# Reading a minibinder interface on UPF0122 protein GX930_02095

A tyrosine stands out on one helix of the target, the bacterial UPF0122 protein GX930_02095. The site also includes a loop bearing an aspartate and a nonpolar patch at the start of the chain.

Target sequence: MIEKLARMAMLYDFYGQLLTAKQQRMMELFYHDDLSLSEIAQEYGISRQAVYDILKRTEKILEGYERKLQLLEKFQEQEKRIARIRELVILTQETRNLDYLSHISAIIQEINELERK

Starting binder: PEELYDEFYELAKGLKGLTPEEALEVTKAIVEAAKRIGDRDLLRAFRNVEKVFEFAIIEGRELSPEEWRELSDQGQRSSREFKARYEARLAAQ

Structure prediction before any mutation:
């Protein structure tokens, strides 16, 4: 699914420095430079299957790091809370209802709790 | 010169019902058209569709109905957003 492609690009951003140089280059070509399997295969003179195999082995490694460290999950939870704060700021500006400010404060406290993990 | 939005929209709808190999060929044509237009978001959206079909062919599997819906929705949404960006740029001139 397309969501899995986006997930792998993010995992590479968090954990890519733990990969070999060969693995890093393949991930960058596929996920950041947006080359297709066919294009990478042609550039390196190898089969599409070989490119696929390298990518899938590397993806398993990245998922292994995420299972242990959960950096992406923690980042995504924080992003959700920041998005709620932005929404409440907009509501405060549109309605002039200052009660939303206490909701913002509560969310900030939740963010502080996530940072301790 | 025709409305490129209509062409991308109809091509995205037409992917459903094709074999993965046929869909990949159509998607590659869409990607080439997106390259000529130079719209980065349109290119990225259809490049991602291309990658899904490349994986399916190598894995020897067909896409589920849910996967087909996701790809079709992505293609149609990207085409509508491209038209909106293009029209906004014209209005700003």

All structures and binding outcomes here come from computation, not measurement. Each variant mutates the baseline, the best binder so far. Residues belong to the binder unless marked as the target's.

## Variant 1

K35 forms a salt bridge with target E39, and E67 rests against target M1. What follows from K to M at position 35 plus E to K at position 67?

Result: The pair is predicted to impair binding severely. No reliable complex emerges, and although methionine cannot keep the salt bridge, neither mutation can be blamed alone.

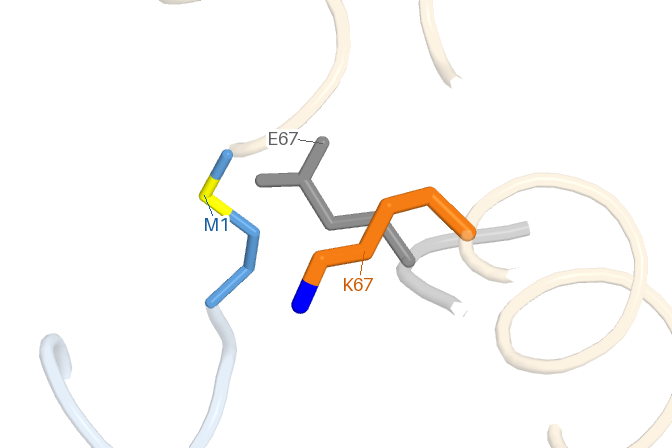
E to K at position 67 beside target M1, with the old side chain gray, the new one orange and the target blue. These views use one predicted model apiece and draw its polar contacts as dashes; the text counts only contacts that most of the models share.

## Variant 2

E59 touches target Y52 and hydrogen-bonds to it. How does E to M at position 59 fare?

Result: It is predicted to impair binding. The binder's placement is uncertain, but losing the hydrogen bond is a plausible cause.

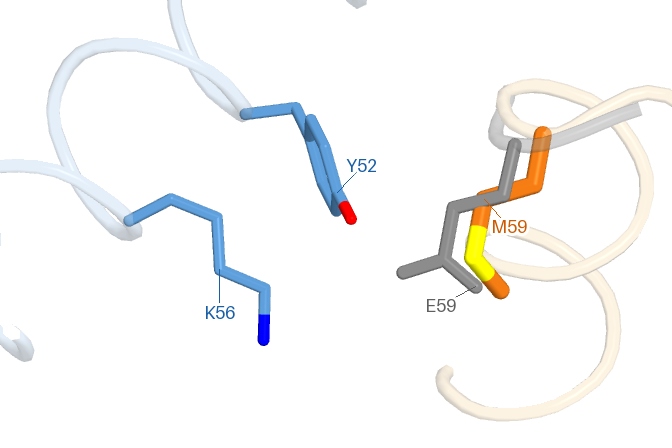
E to M at position 59, with target Y52 and K56.

## Variant 3

K51 contacts target F30, hydrogen-bonds to its backbone and pairs with target D34. What does K to R at position 51 do?

Result: Although the charge is kept, arginine is predicted to impair binding. Its broader tip may fit poorly, but there is no dependable structure to check.

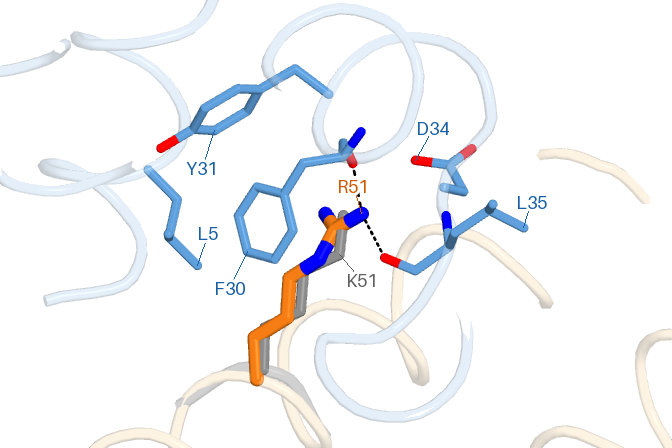
K to R at position 51, with target F30 and D34.

## Variant 4

E50 grazes target S36, while E70 lies near the like-charged target E3. What about E to Y at position 50 with E to W at position 70?

Result: Together they are predicted to impair binding. The arrangement is unresolved, leaving the cause open.

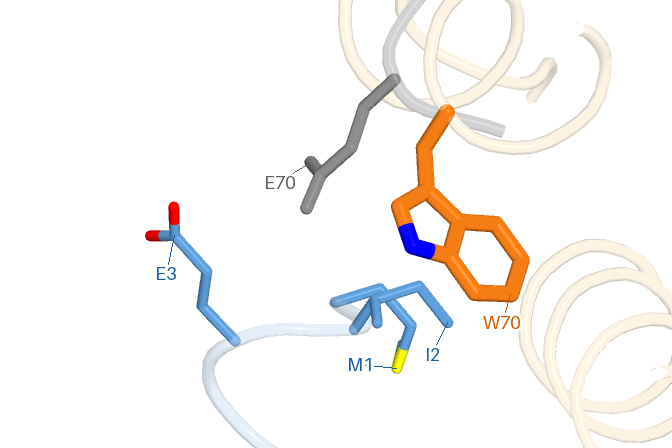
E to W at position 70, with target M1, I2 and E3.

## Variant 5

E59 hydrogen-bonds to target Y52. What happens with E to R at position 59?

Result: The charge reversal is predicted to impair binding. New contacts are uncertain, but arginine and methionine both lack the carboxylate that probably suits the tyrosine hydroxyl.

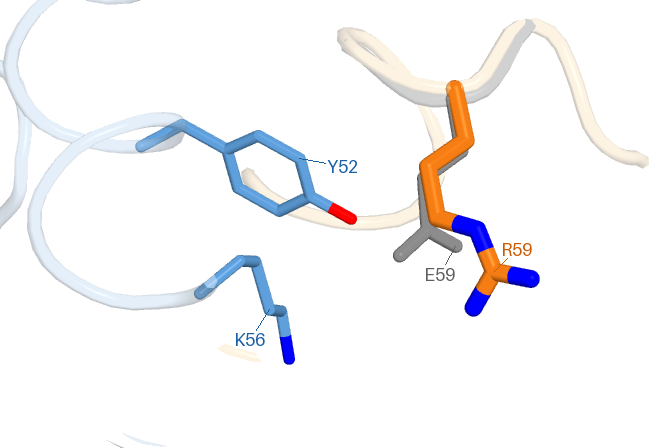
E to R at position 59, with target Y52 and K56.

## Variant 6

Q74, on helix 4, lies against target I2. What comes of Q to Y at position 74?

Result: Tyrosine is predicted to improve binding and joins the baseline. It keeps the contact with target I2, which N48 now also reaches. An aromatic ring probably covers this nonpolar side chain better than an amide does.

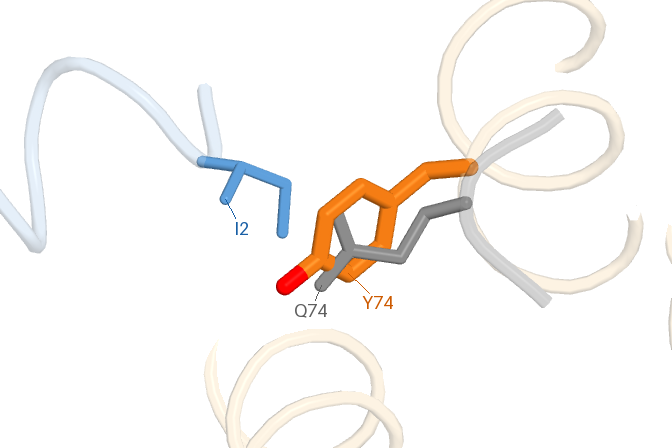
Q to Y at position 74, with target I2.

## Variant 7

I37, on helix 2, makes no lasting contact with the target. How does I to M at position 37 fare?

Result: This mutation is predicted to improve binding and is carried forward. M37 makes no lasting contact either, so the interface does not explain the gain.

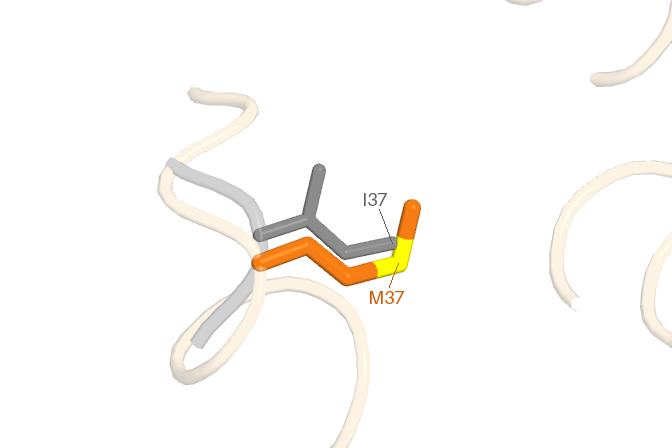
I to M at position 37, with no target residue near enough to draw.

## Variant 8

N48 sits against target I2 and L5. What does N to E at position 48 do?

Result: Glutamate is predicted to impair binding. It touches the same two residues, which suggests a cost for placing charge beside nonpolar side chains.

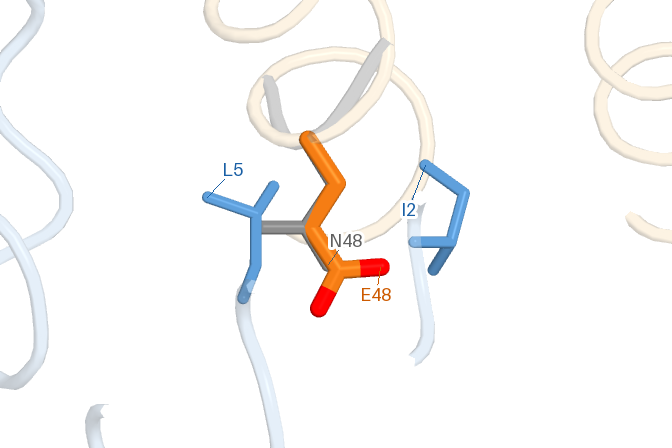
N to E at position 48, with target I2 and L5.

## Variant 9

F55 nestles among target F30, L37 and Y52. What follows from F to W at position 55?

Result: The larger ring is predicted to impair binding. W55 adds target L55 to those contacts and K51 reaches target L5, but E54 no longer rests on target S36. The extra bulk may disturb the neighboring fit.

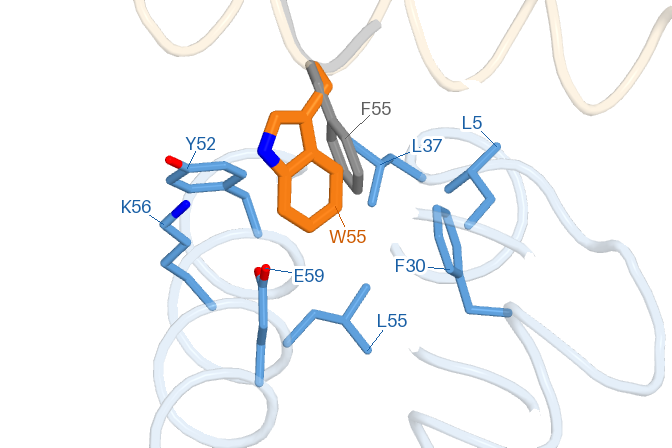
F to W at position 55, with target F30, L37, Y52 and L55.

## Variant 10

K51 engages target F30 and D34. What about K to Y at position 51?

Result: The variant is predicted to impair binding. Y51 touches target L5, F30 and L35 and hydrogen-bonds to the backbone of the last two. Losses may outweigh this: the salt bridge disappears, N48 leaves target I2, and E54 gives up its target S36 contact and its bond to the target L37 backbone.

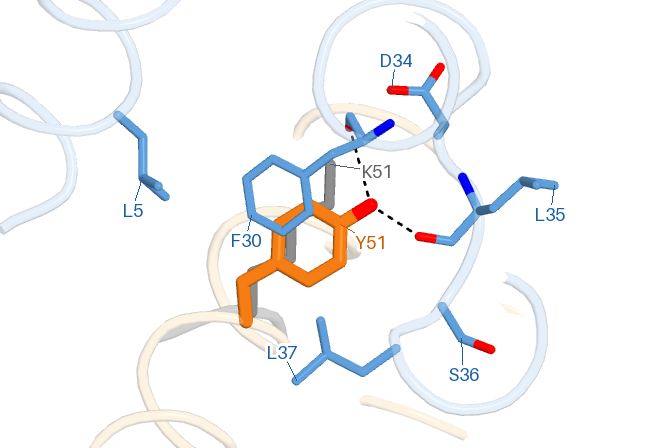
K to Y at position 51, with target L5, F30, D34 and L35.

## Variant 11

I58 leans on target R48 and Y52, and E67 on target M1. What happens with I to A at position 58 plus E to K at position 67?

Result: The combination is predicted to impair binding greatly, and gives no trustworthy complex. Alanine probably sacrifices packing, but its share cannot be separated from lysine's.

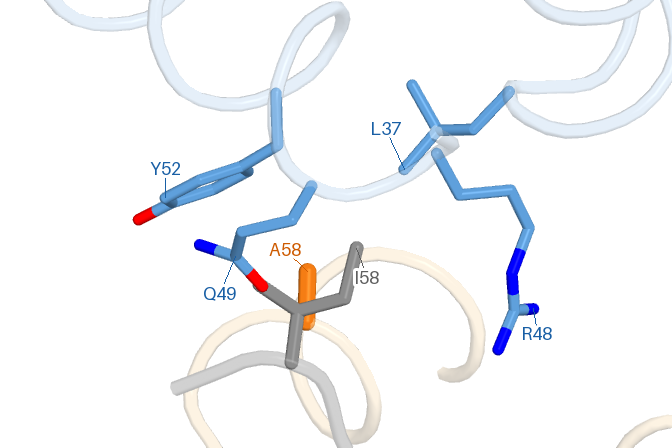
I to A at position 58, with target R48 and Y52.

## Variant 12

L71 contacts target M1 and I2. How does L to F at position 71 fare?

Result: Phenylalanine is predicted to impair binding sharply. F71 holds no stable target contact and N48 leaves target I2, while E50, V52 and E70 gain contacts. The rigid ring may not fit where leucine does.

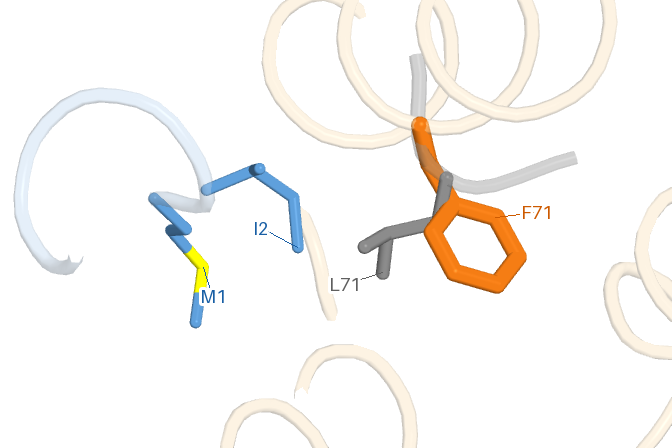
L to F at position 71, with target M1 and I2.

## Variant 13

I58 lies against target R48 and Y52. What comes of I to H at position 58?

Result: Histidine is predicted to impair binding severely. The geometry is uncertain, but a polar ring is probably a poor substitute for branched hydrocarbon here.

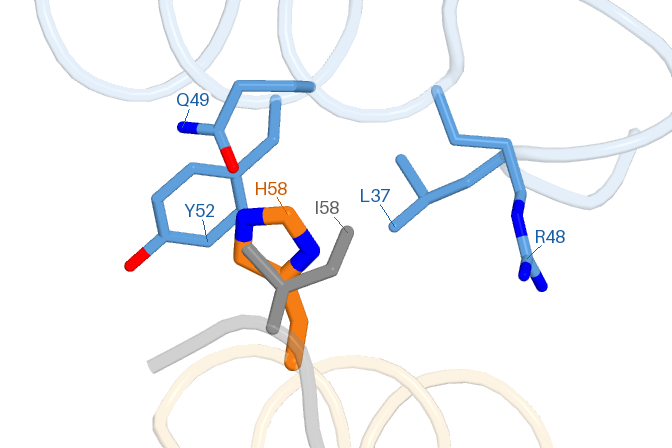
I to H at position 58, with target R48 and Y52.

## Variant 14

R47 touches target D34, hydrogen-bonds to its backbone and pairs with target E39. What does R to H at position 47 do?

Result: Predicted binding is essentially unchanged, and the baseline stays. H47 keeps only the packing against target D34, and K35, N48 and E54 each lose an interaction. New contacts from K51 to target L5 and from I58 to target L37 and Q49 may compensate.

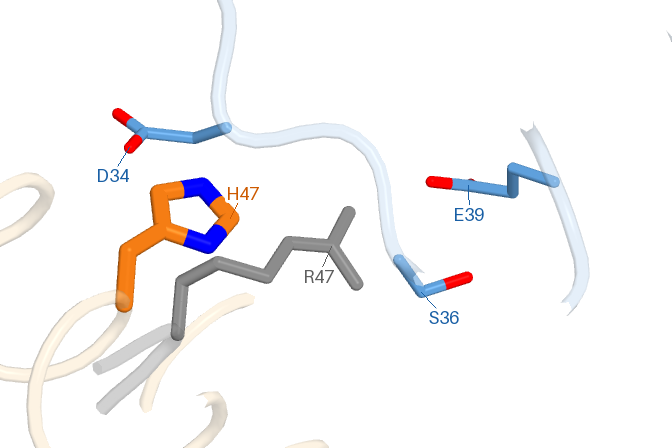
R to H at position 47, with target D34, S36 and E39.

## Variant 15

Neither P20 nor L43 consistently touches the target. What follows from P to L at position 20 with L to F at position 43?

Result: The pair is predicted to improve binding, and both enter the baseline. F43 settles against target D34, K51 loses its salt bridge to that residue, and L20 stays off the interface. Added packing or a steadier helix 2 could be responsible, but neither mutation is tested alone.

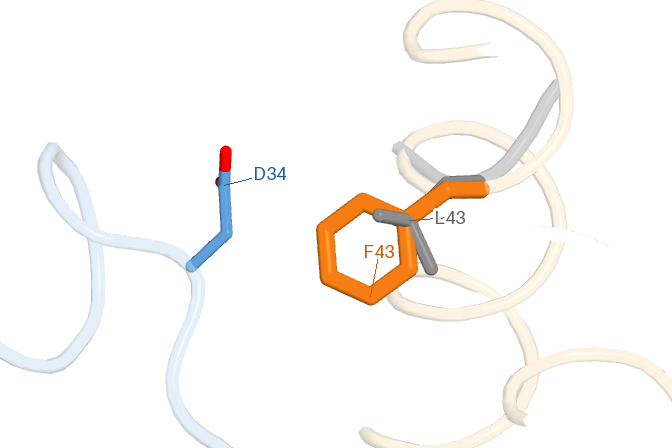
L to F at position 43, with target D34.

## Variant 16

K51 now contacts only target F30, including its backbone. How does K to R at position 51 fare on this baseline?

Result: Once more, arginine is predicted to impair binding. It keeps target F30 and adds target L5 and a bond to the target L35 backbone. However, R47 loses packing on target D34 and E54 on target S36, suggesting a poorer fit along the loop.

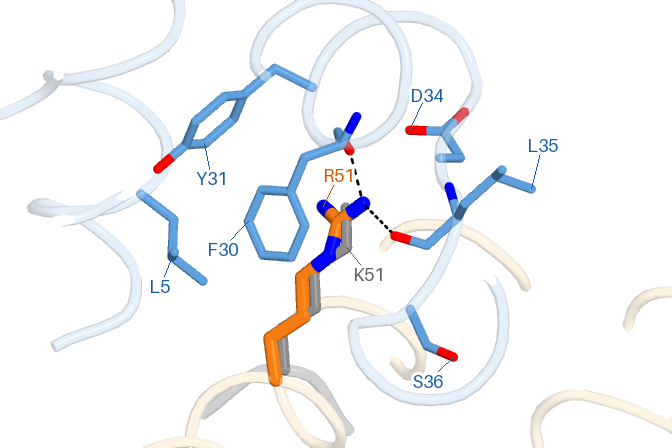
K to R at position 51, with target L5, F30, L35 and S36.

## Variant 17

R44 forms a salt bridge with target D34, and F55 contacts target F30, L37 and Y52. What about R to H at position 44 with F to E at position 55?

Result: These mutations are predicted to impair binding. H44 hydrogen-bonds to target D34, which regains its bridge with K51. E55 keeps target Y52 and pairs with target K56, but leaves target F30 and L37. Lost nonpolar packing may matter, though either mutation could contribute.

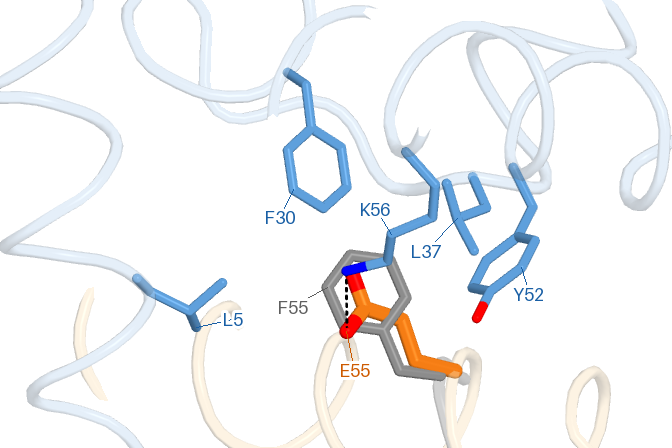
F to E at position 55, with target F30, L37, Y52 and K56.

## Variant 18

E54 rests on target S36 and L37 and hydrogen-bonds to the target's L37 and S38 backbone and S38 side chain. What happens with E to K at position 54?

Result: Lysine is predicted to impair binding greatly. No reliable complex forms in the prediction, plausibly because lysine cannot accept hydrogen bonds from backbone amides.

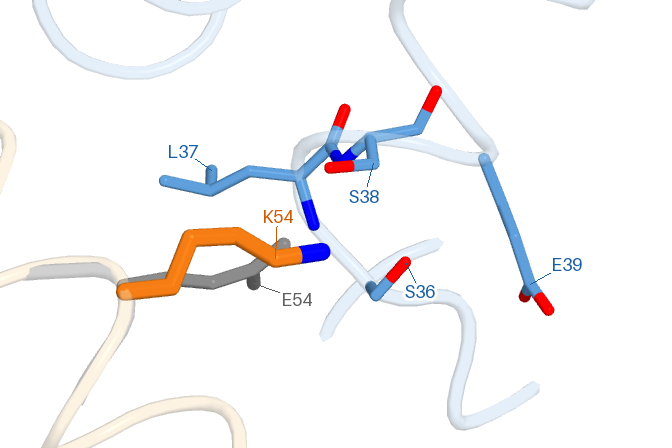
E to K at position 54, laid onto the baseline's pose, with target S36, L37, S38 and E39.

## Variant 19

K51 touches target F30 and bonds to its backbone. What does K to V at position 51 do?

Result: The shorter side chain is predicted to impair binding. V51 contacts target L5 and F30 without the hydrogen bond, and R47 shifts from target S36 and E39 to target F30 and L35. As with tyrosine and arginine, E54 loses target S36, so lysine may best preserve the fit along the loop.

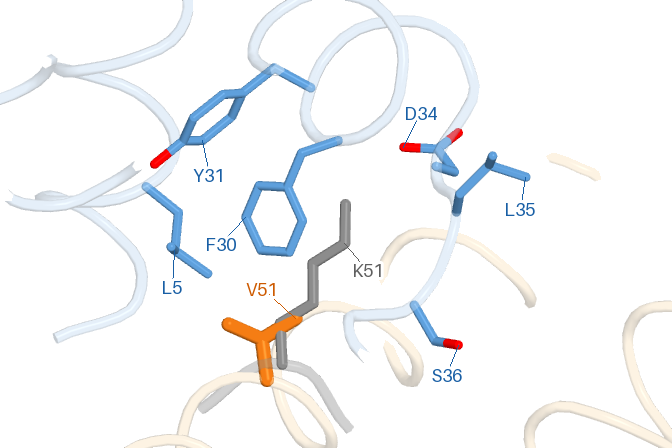
K to V at position 51, with target L5, F30, L35 and S36.

## The best design

Variant 15 is the best overall: PEELYDEFYELAKGLKGLTLEEALEVTKAIVEAAKRMGDRDLFRAFRNVEKVFEFAIIEGRELSPEEWRELSDYGQRSSREFKARYEARLAAQ

It carries L20, M37, F43 and Y74. Together these are predicted to improve binding greatly over the start, and the interface is modelled with confidence.

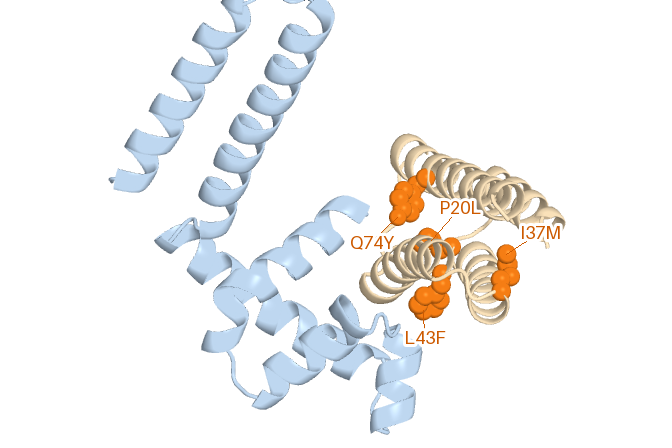
The final complex, with the target pale blue, the binder pale orange and side chains that differ from the start as orange spheres.

## What this target wants

The predictions favor an interface carried by binder helix 3. Glutamate at 54 accepts hydrogen bonds from target L37 and S38, and a slender lysine at 51 reaches the target F30 backbone. Phenylalanine at 55 and isoleucine at 58 supply nonpolar packing around target Y52, while glutamate at 59 hydrogen-bonds to it. Neutral asparagine is preferred to glutamate at 48. F43, R44 and R47 surround target D34, with histidine tolerated at 47.

On helix 4, the predictions favor leucine at 71 and tyrosine at 74 against the target's nonpolar N-terminus. Away from the interface they favor M37, and L20 as tested together with F43.

They argue against reversing the charge at 54 or 59, placing histidine at 58, enlarging 55 or 71, and replacing K51, even when the replacement touches more of the target.